# Mutating a minibinder against an Asp23/Gls24 family protein

The target is an Asp23/Gls24 family envelope stress response protein from Bacillaceae.

Target sequence: MKVAVRLKKRSDVASLTLITITMMCLHEHEEIVLPDTSIDILFERNECCTIFLKMTMKYGADILNVCERLQKHIKEEIETMTNFTVDHVNITVQNVVYRKNA

Starting binder sequence: NFFLIQFFYLLEEMFEKLLEEEEEEFTSEELMKIQQEAVIEFKEVLKEIKEKAGEEEREKIEKEINFLDRMEKFFEEFLSN

Here is the predicted structure of the unmutated complex.
């Protein structure tokens, strides 16, 4: 897993919660190669955040459809389960790999 | 989602206290294991509250328990790899 969380400051603790929920959302989408995922959180004023995802998808996935579903899913989960408002979920698809359906 | 919001606040306070006491970095695996243990414990608390709640409240609490089930499953898979 490429997602690493280090707790050194109180802002790092808030990152942990948001990263965990984001990873849970990603985990529930089989089109995503989760171990290659990178998650960064930009904290803004008044419990507002922007999430930056860099990820790999499986070959044959409908990239735009998957990204739209992920953006909606992540935003809804975070806003429902926490007091944070998600301004943007920015997705970069770094790679597409061939995988047999498991 | 009143209970889940309170759960996340308590979890964050716990981690803040741990950072004050240790001064060292935690690995991702350590963080996920601590969260998993907290989820398991909190889920049991919610099950007890659900048993004493009225019908409408039970349905709302069940949704929160389902989210905790998703968290527990995620942590189990994360830690087994």
């Amino acid at each position: 897993m490429k997602v690493a969380v280090r707790l050194k400051k109180r802002s790092d603790v808030a990152s942990l919660t948001l990263i965990t929920i984001t990873m849970m959302c990603l985990h529930e989408h089989e089109e995503i190669v989760l171990p290659d995922t990178s998650i960064d959180i930009l904290f803004e004023r008044n419990e507002c955040c922007t999430i930056f995802l860099k990820m790999t998808m499986k070959y044959g996935a409908d990239i735009l459809n998957v990204c739209e579903r992920l953006q909606k899913h992540i935003k809804e989960e975070i806003e429902t389960m926490t007091n944070f408002t998600v301004d943007h979920v920015n997705i970069t698809v770094q790679n597409v790999v061939y995988r047999k359906n498991a | 989602n009143f209970f889940l919001i309170q759960f996340f606040y308590l979890l964050e306070e716990m981690f803040e206290k741990l950072l004050e006491e240790e001064e060292e970095e935690f690995t991702s695996e350590e963080l996920m294991k601590i969260q998993q243990e907290a989820v398991i414990e909190f889920k049991e608390v919610l099950k007890e509250i659900k048993e004493k709640a009225g019908e409408e409240e039970r349905e709302k609490i069940e949704k929160e328990i389902n989210f905790l089930d998703r968290m527990e499953k995620f942590f189990e898979e994360f830690l087994s790899n």

Nothing here has been measured at the bench: all structures and effects on binding are a model's predictions.

Mutant 1. The starting binder is the first incumbent, the best design so far, and it takes I5→E and F26→V. Its I5 rests against target T82, and its F26 against target L7. The binder with these mutations is predicted to underperform the incumbent. It settles differently, with E5 hydrogen bonding to target N83 and V26 only grazing target V5. Hydrogen bonds to target T17 and T80 disappear, and the new one probably cannot make up for these and the lost packing.

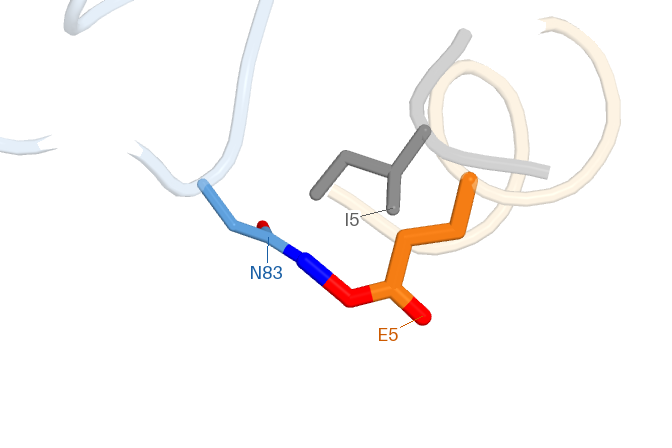
I5→E near target N83, with the old binder laid onto the new pose, the old side chain in gray, the new one in orange and the target's residues in blue. Each close-up shows one of several predicted models, with close polar atoms joined by dashes; the description keeps to bonds found in a majority of the models.

Mutant 2. L4→E and F8→M alter the binder's first helix, where L4 touches target M81 and F8 covers target T17 and I21. Here's what the pair does in the model: it lowers affinity. E4 now meets target T82 and N83, M8 meets target A14 and T17, and binder E12 loses its hydrogen bond to target T17. A charge and a flexible chain may fill this patch less well than leucine and an aromatic ring.

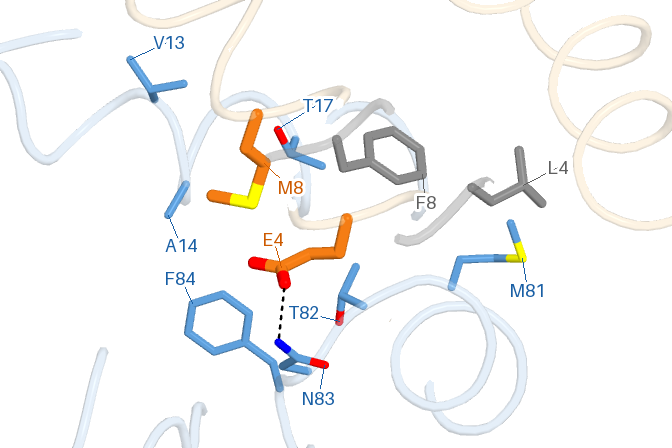
F8→M and L4→E among target A14, T17, M81, T82 and N83.

Mutant 3. Next come L19→D, E24→L and F26→I. Binder L19 lies against target L7 and K8, F26 also touches that leucine, and E24 just brushes it. This variant is expected to bind less tightly than the incumbent. In a shifted pose, L24 reaches target L7 and I26 makes a backbone hydrogen bond with target V5, but D19 has no lasting contact. Putting a charge beside a greasy target residue is one plausible cost.

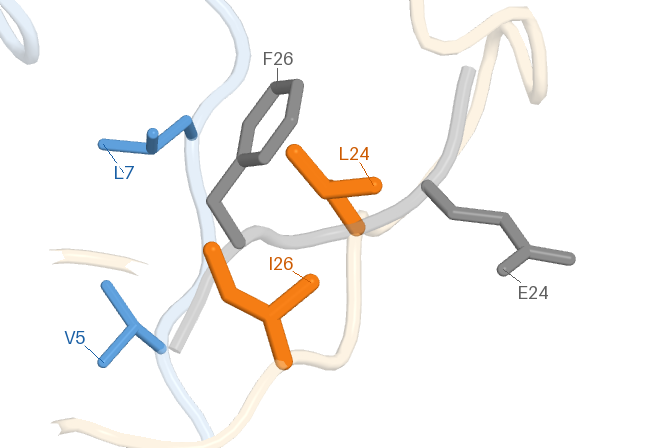
F26→I and E24→L beside target V5 and L7.

Mutant 4. This one combines E25→T, R70→Y and F74→L. Binder E25 forms a salt bridge with target R6, R70 does so with target E28 and E77, and F74 lies across target M23, M24 and H27. Set against the incumbent, the variant is a far weaker binder in the prediction. The model cannot place it reliably, so its contacts are unknown. Removing charge pairs and a broad ring together could explain the drop.

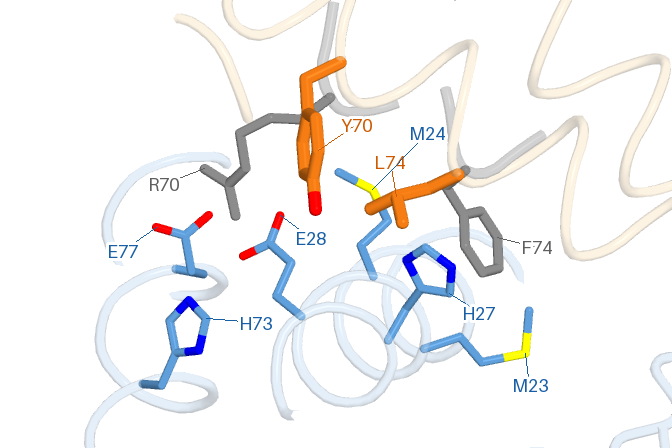
R70→Y and F74→L laid onto the earlier pose, near target M23, M24, H27, E28 and E77.

Mutant 5. R70→Y is now paired with L19→I, changing the arginine that bridges target E28 and E77 and the leucine beside target L7 and K8. The resulting binder is computed to fall far short of the incumbent. No trustworthy pose emerges. Suspicion falls on tyrosine, which cannot supply a positive charge to the target's glutamates, though the branched isoleucine may contribute.

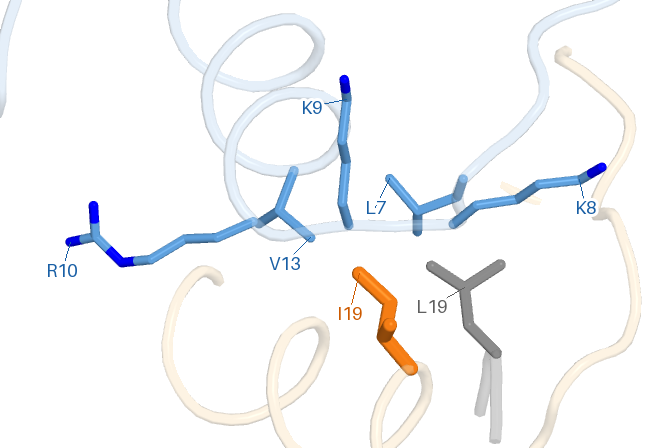
L19→I near target L7, K8, K9, R10 and V13.

Mutant 6. The mutations are N1→H and F15→Q. Binder N1 hydrogen bonds to the backbone of target T80 and touches target M81, while F15 nestles among target L7, V13 and L16. Their predicted effect is to reduce affinity. H1 touches target T80 without the hydrogen bond, and Q15 keeps only target V13. A polar amide seems a poor substitute for a ring among these aliphatic side chains.

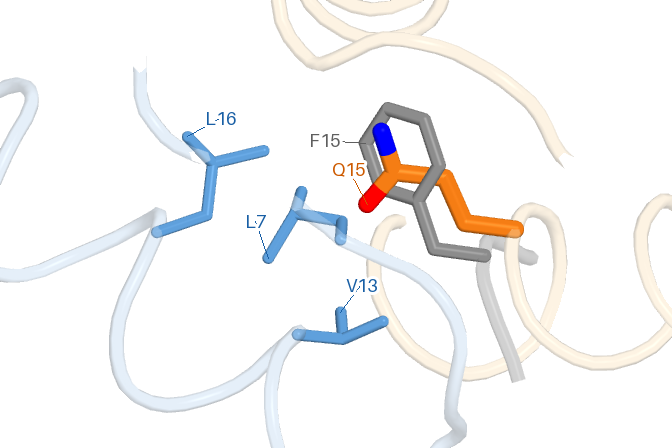
F15→Q facing target L7, V13 and L16.

Mutant 7. L19→T and Q35→A shorten two binder side chains. L19 contacts target L7 and K8, and Q35, in the second helix, touches target L16 and hydrogen bonds to target T20. By the model's account, this variant should bind far less tightly than the incumbent. Its placement is uncertain. Alanine cannot make that hydrogen bond and threonine offers less nonpolar surface, so either mutation could be responsible.

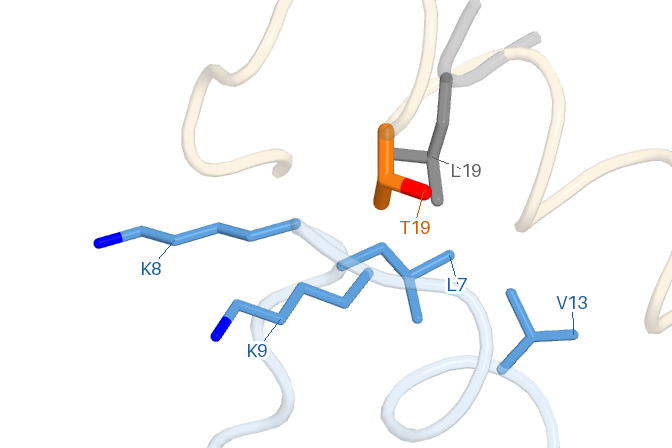
L19→T laid onto the earlier pose, beside target L7, K8, K9 and V13.

Mutant 8. N1→T and Q35→L replace the binder residues that hydrogen bond to target T80 and T20, respectively. Compared with the incumbent, this is predicted to be a weaker binder. There is no dependable structure to inspect. Leucine is roughly glutamine's size but lacks its polar tip, which suggests that bulk alone may not be enough at position 35.

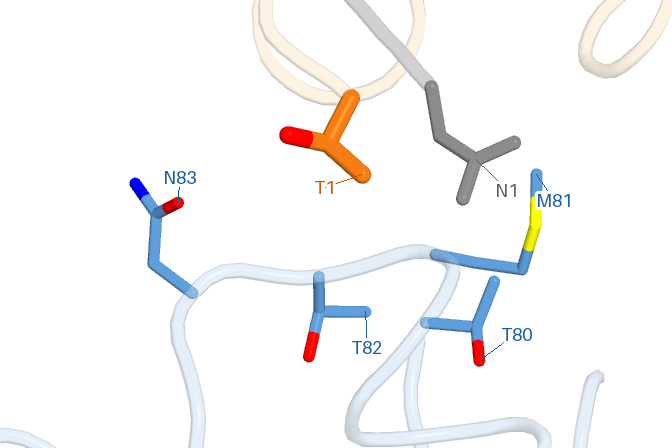
N1→T near target T80, M81, T82 and N83.

Mutant 9. M71→F and F74→H sit in the binder's third helix, where M71 touches target M24 and F74 spans target M23, M24 and H27. The binder carrying both underperforms the incumbent by a wide computed margin. The model finds no convincing arrangement for it. A rigid ring at 71 might crowd the interface, while histidine at 74 offers the target's methionines a more polar partner.

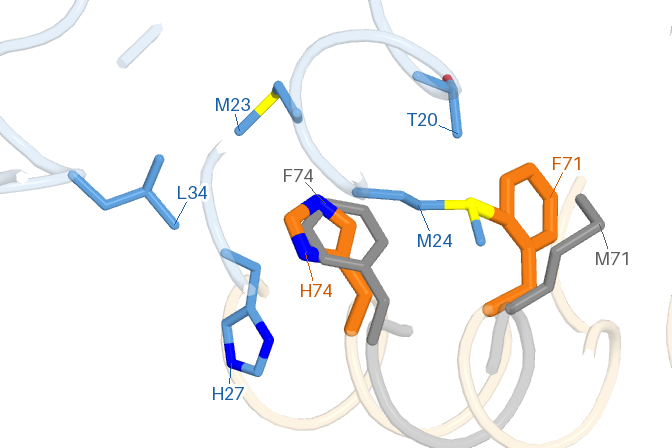
F74→H and M71→F around target T20, M23, M24 and H27.

Mutant 10. E16→K, E25→Y and Q35→N arrive together. Binder E16 lies against target R10, E25 touches target K8 and pairs with target R6, and Q35 bonds to target T20. Here's what they do to this binder: they sharply lower its predicted affinity. The pose is unresolved. Two acids are gone from beside a basic stretch of the target, and asparagine may be too short to stand in for glutamine.

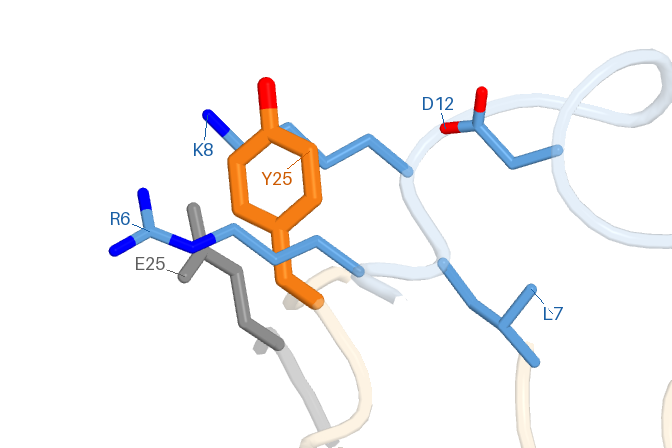
E25→Y laid onto the earlier pose, near target R6, L7, K8 and D12.

Mutant 11. E12→Q and E24→K change two binder glutamates. E12 touches target V13 and hydrogen bonds to target T17, while E24, in a loop, skims target L7. This variant is expected to bind more tightly than the incumbent. Both new residues keep the old contacts, and binder S28 gains packing and a backbone-to-backbone hydrogen bond with target V5. Shedding negative charge that had no salt-bridge partner may help this very acidic binder, though neither mutation is tested alone. Both carry forward in the new incumbent.

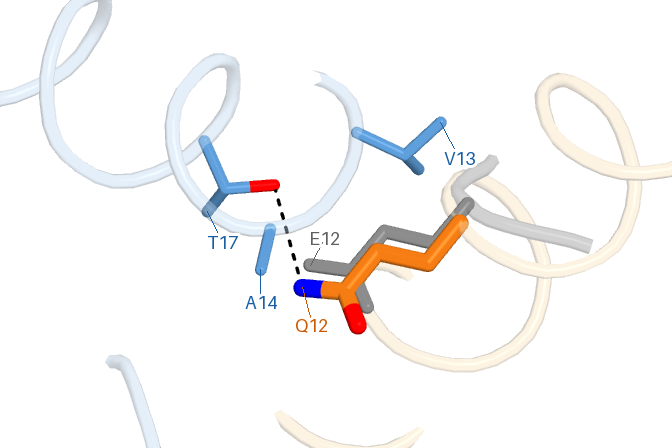
E12→Q beside target V13, A14 and T17.

Mutant 12. I5→M, M71→R and F74→L affect both the first and third helices. Binder I5 touches target T82, M71 touches target M24, and F74 covers target M23, M24 and H27. Set against the new incumbent, the variant is modelled as a much weaker binder, with no reliable position on the target. Arginine would bring a charge into a nonpolar patch, and leucine would cover less of that patch than the ring does.

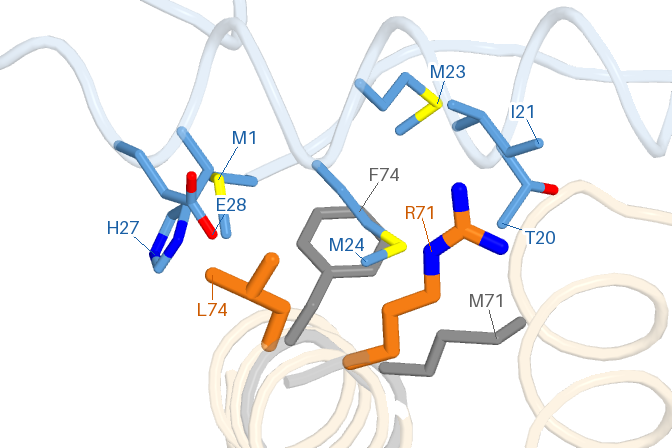
F74→L and M71→R laid onto the earlier pose, near target T20, M23, M24 and H27.

Mutant 13. The mutations are I5→K, E20→A and Q35→E. Binder I5 rests on target T82, E20 has no regular partner, and Q35 contacts target L16 and T20. The binder with this trio is predicted to outbind the incumbent. K5 still touches target T82, and E35 hydrogen bonds to both target T17 and T20. Binder F7 gains target M81 and F8 gains target T82 and F84, although some contacts go, including binder E16's salt bridge with target R10. Glutamate keeps glutamine's reach and can accept hydrogen bonds from both threonines, an appealing explanation that this combination cannot prove. All three mutations join the incumbent.

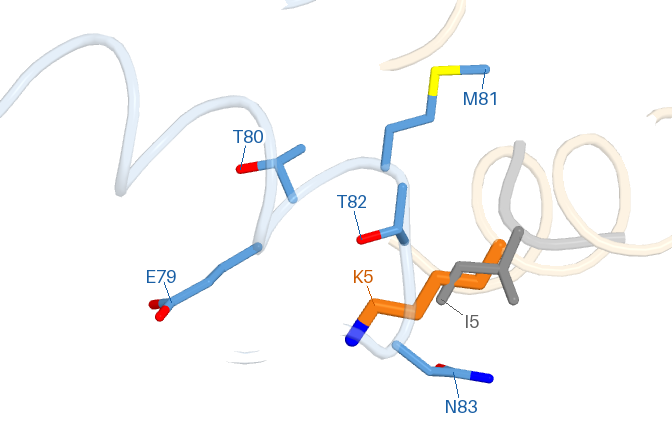
I5→K near target T80, M81, T82 and N83.

Mutant 14. F2→N and F8→L replace two rings in the first helix. Binder F2 makes no lasting target contact, whereas F8 now touches target T17, T82 and F84. The computed effect is a steep fall in affinity. The binder shifts, L8 sits against target V13, A14 and T17, and K5 leaves target T82. As with methionine earlier, a nonaromatic side chain at position 8 may fit less well between the target's helix and loop.

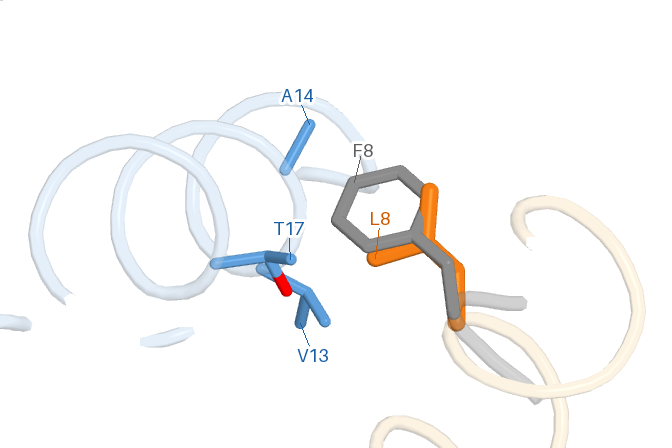
F8→L beside target V13, A14 and T17, with the old binder laid onto the new pose.

Mutant 15. With L11→F and I34→V, the changes fall on binder L11, which lightly touches target T17 and M81, and I34, which has no consistent target contact. According to the model, this variant should bind much less tightly than the incumbent. F11 only grazes target L16 and T17, while F7 loses target M81 and F8 trades target T82 and F84 for that methionine. The larger residue may disturb its neighbors, or valine may unsettle the second helix, but the contacts do not clearly explain so large a drop.

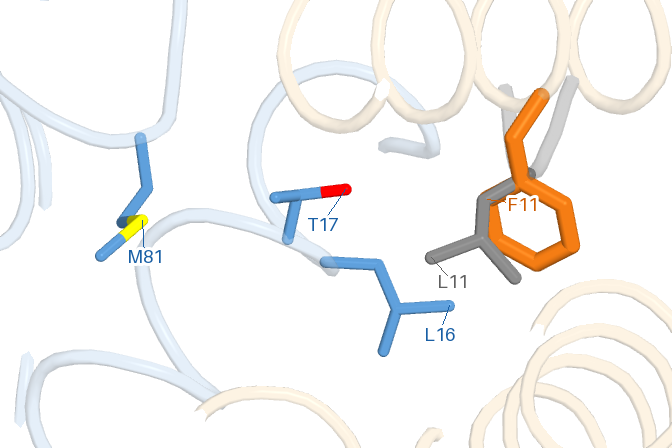
L11→F near target L16, T17 and M81.

Mutant 16. L11→F now accompanies L4→F and K17→E. Binder L4 rests on target M81, L11 brushes target T17 and M81, and K17 has no stable target partner. Next to the incumbent, this variant is a far weaker predicted binder. The pose moves, F4 and F11 scarcely reach the target, and binder N1, K5 and F7 lose their hold on target T80 through T82. Extra bulk on this helix appears to disrupt the fit, with L11→F a recurring suspect.

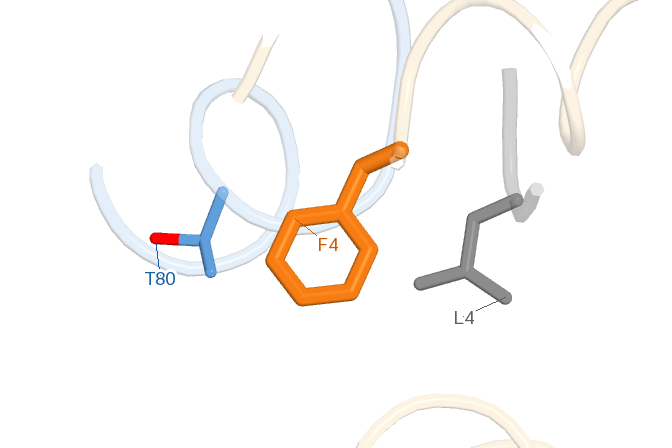
L4→F near target T80, with the old binder laid onto the new pose.

Mutant 17. N1→Q, F74→I and F75→L alter both ends of the binder. N1 touches target T80, F74 covers target M23, M24 and H27, and F75 meets target T20. The binder with these mutations trails the incumbent in the prediction. I74 and L75 keep the same partners, Q1 makes only glancing contact, and binder L4 and F7 lose target M81. Smaller aliphatic side chains may reach the same residues while covering them less fully.

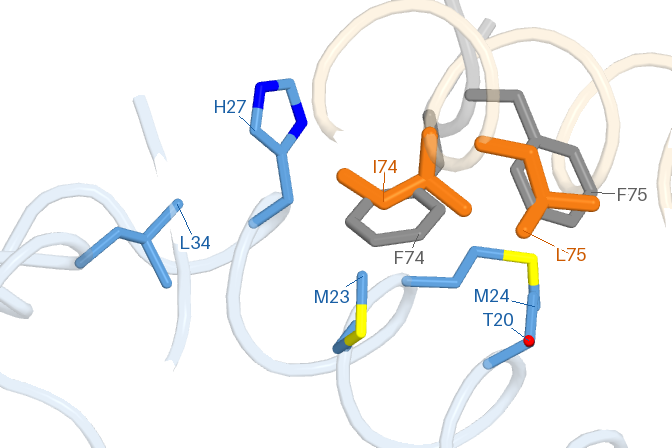
F74→I and F75→L facing target T20, M23, M24, H27 and L34.

The best design is mutant 13, which carries I5→K, E12→Q, E20→A, E24→K and Q35→E. It is predicted to bind far better than the starting binder, and its interface is modelled with confidence.

Final binder sequence: NFFLKQFFYLLQEMFEKLLAEEEKEFTSEELMKIEQEAVIEFKEVLKEIKEKAGEEEREKIEKEINFLDRMEKFFEEFLSN

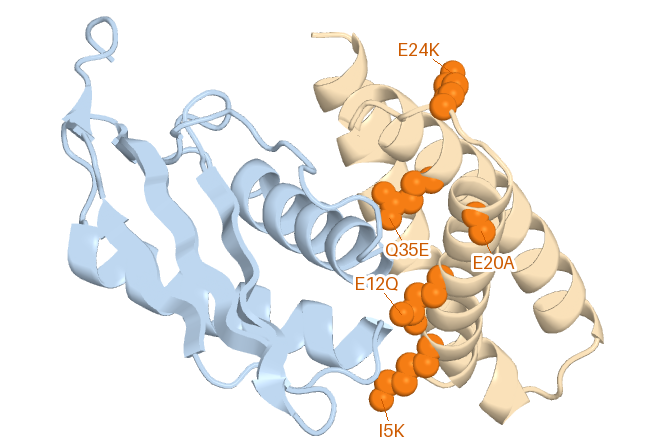
The whole final complex, with the target in pale blue, the binder in pale orange and the side chains that differ from the start as orange spheres.

So what does this target want? Every mutant combines changes, so preferences at single positions remain inferences. On the binder's first helix, the predictions favor leucine at 4 and phenylalanine at 7 against target M81, an aromatic ring at 8 spanning target T17, T82 and F84, and another at 15 against target V13 and L16. Lysine at 5 and glutamine at 12 fit alongside them. On the second helix, they favor a long polar side chain at 35, with glutamate engaging target T17 and T20.

On the third helix, the predictions favor a nonpolar face of F67, M71, F74, F75 and F78 over target T20, M23, M24 and M81. At its edge, binder R70 supplies a positive charge to target E28 and E77, and the binder's own E77 hydrogen bonds to target H27.

The predictions argue against replacing the rings at binder positions 8, 15 and 74, giving up the charge at 70, or making 35 shorter or nonpolar. They also disfavor a charge at 4 or 71 and new rings at 4, 11 or 71. Binder L19, E25 and F26 are not among the final contacts, yet every mutant that changes them fares worse in the model, so they too are best kept.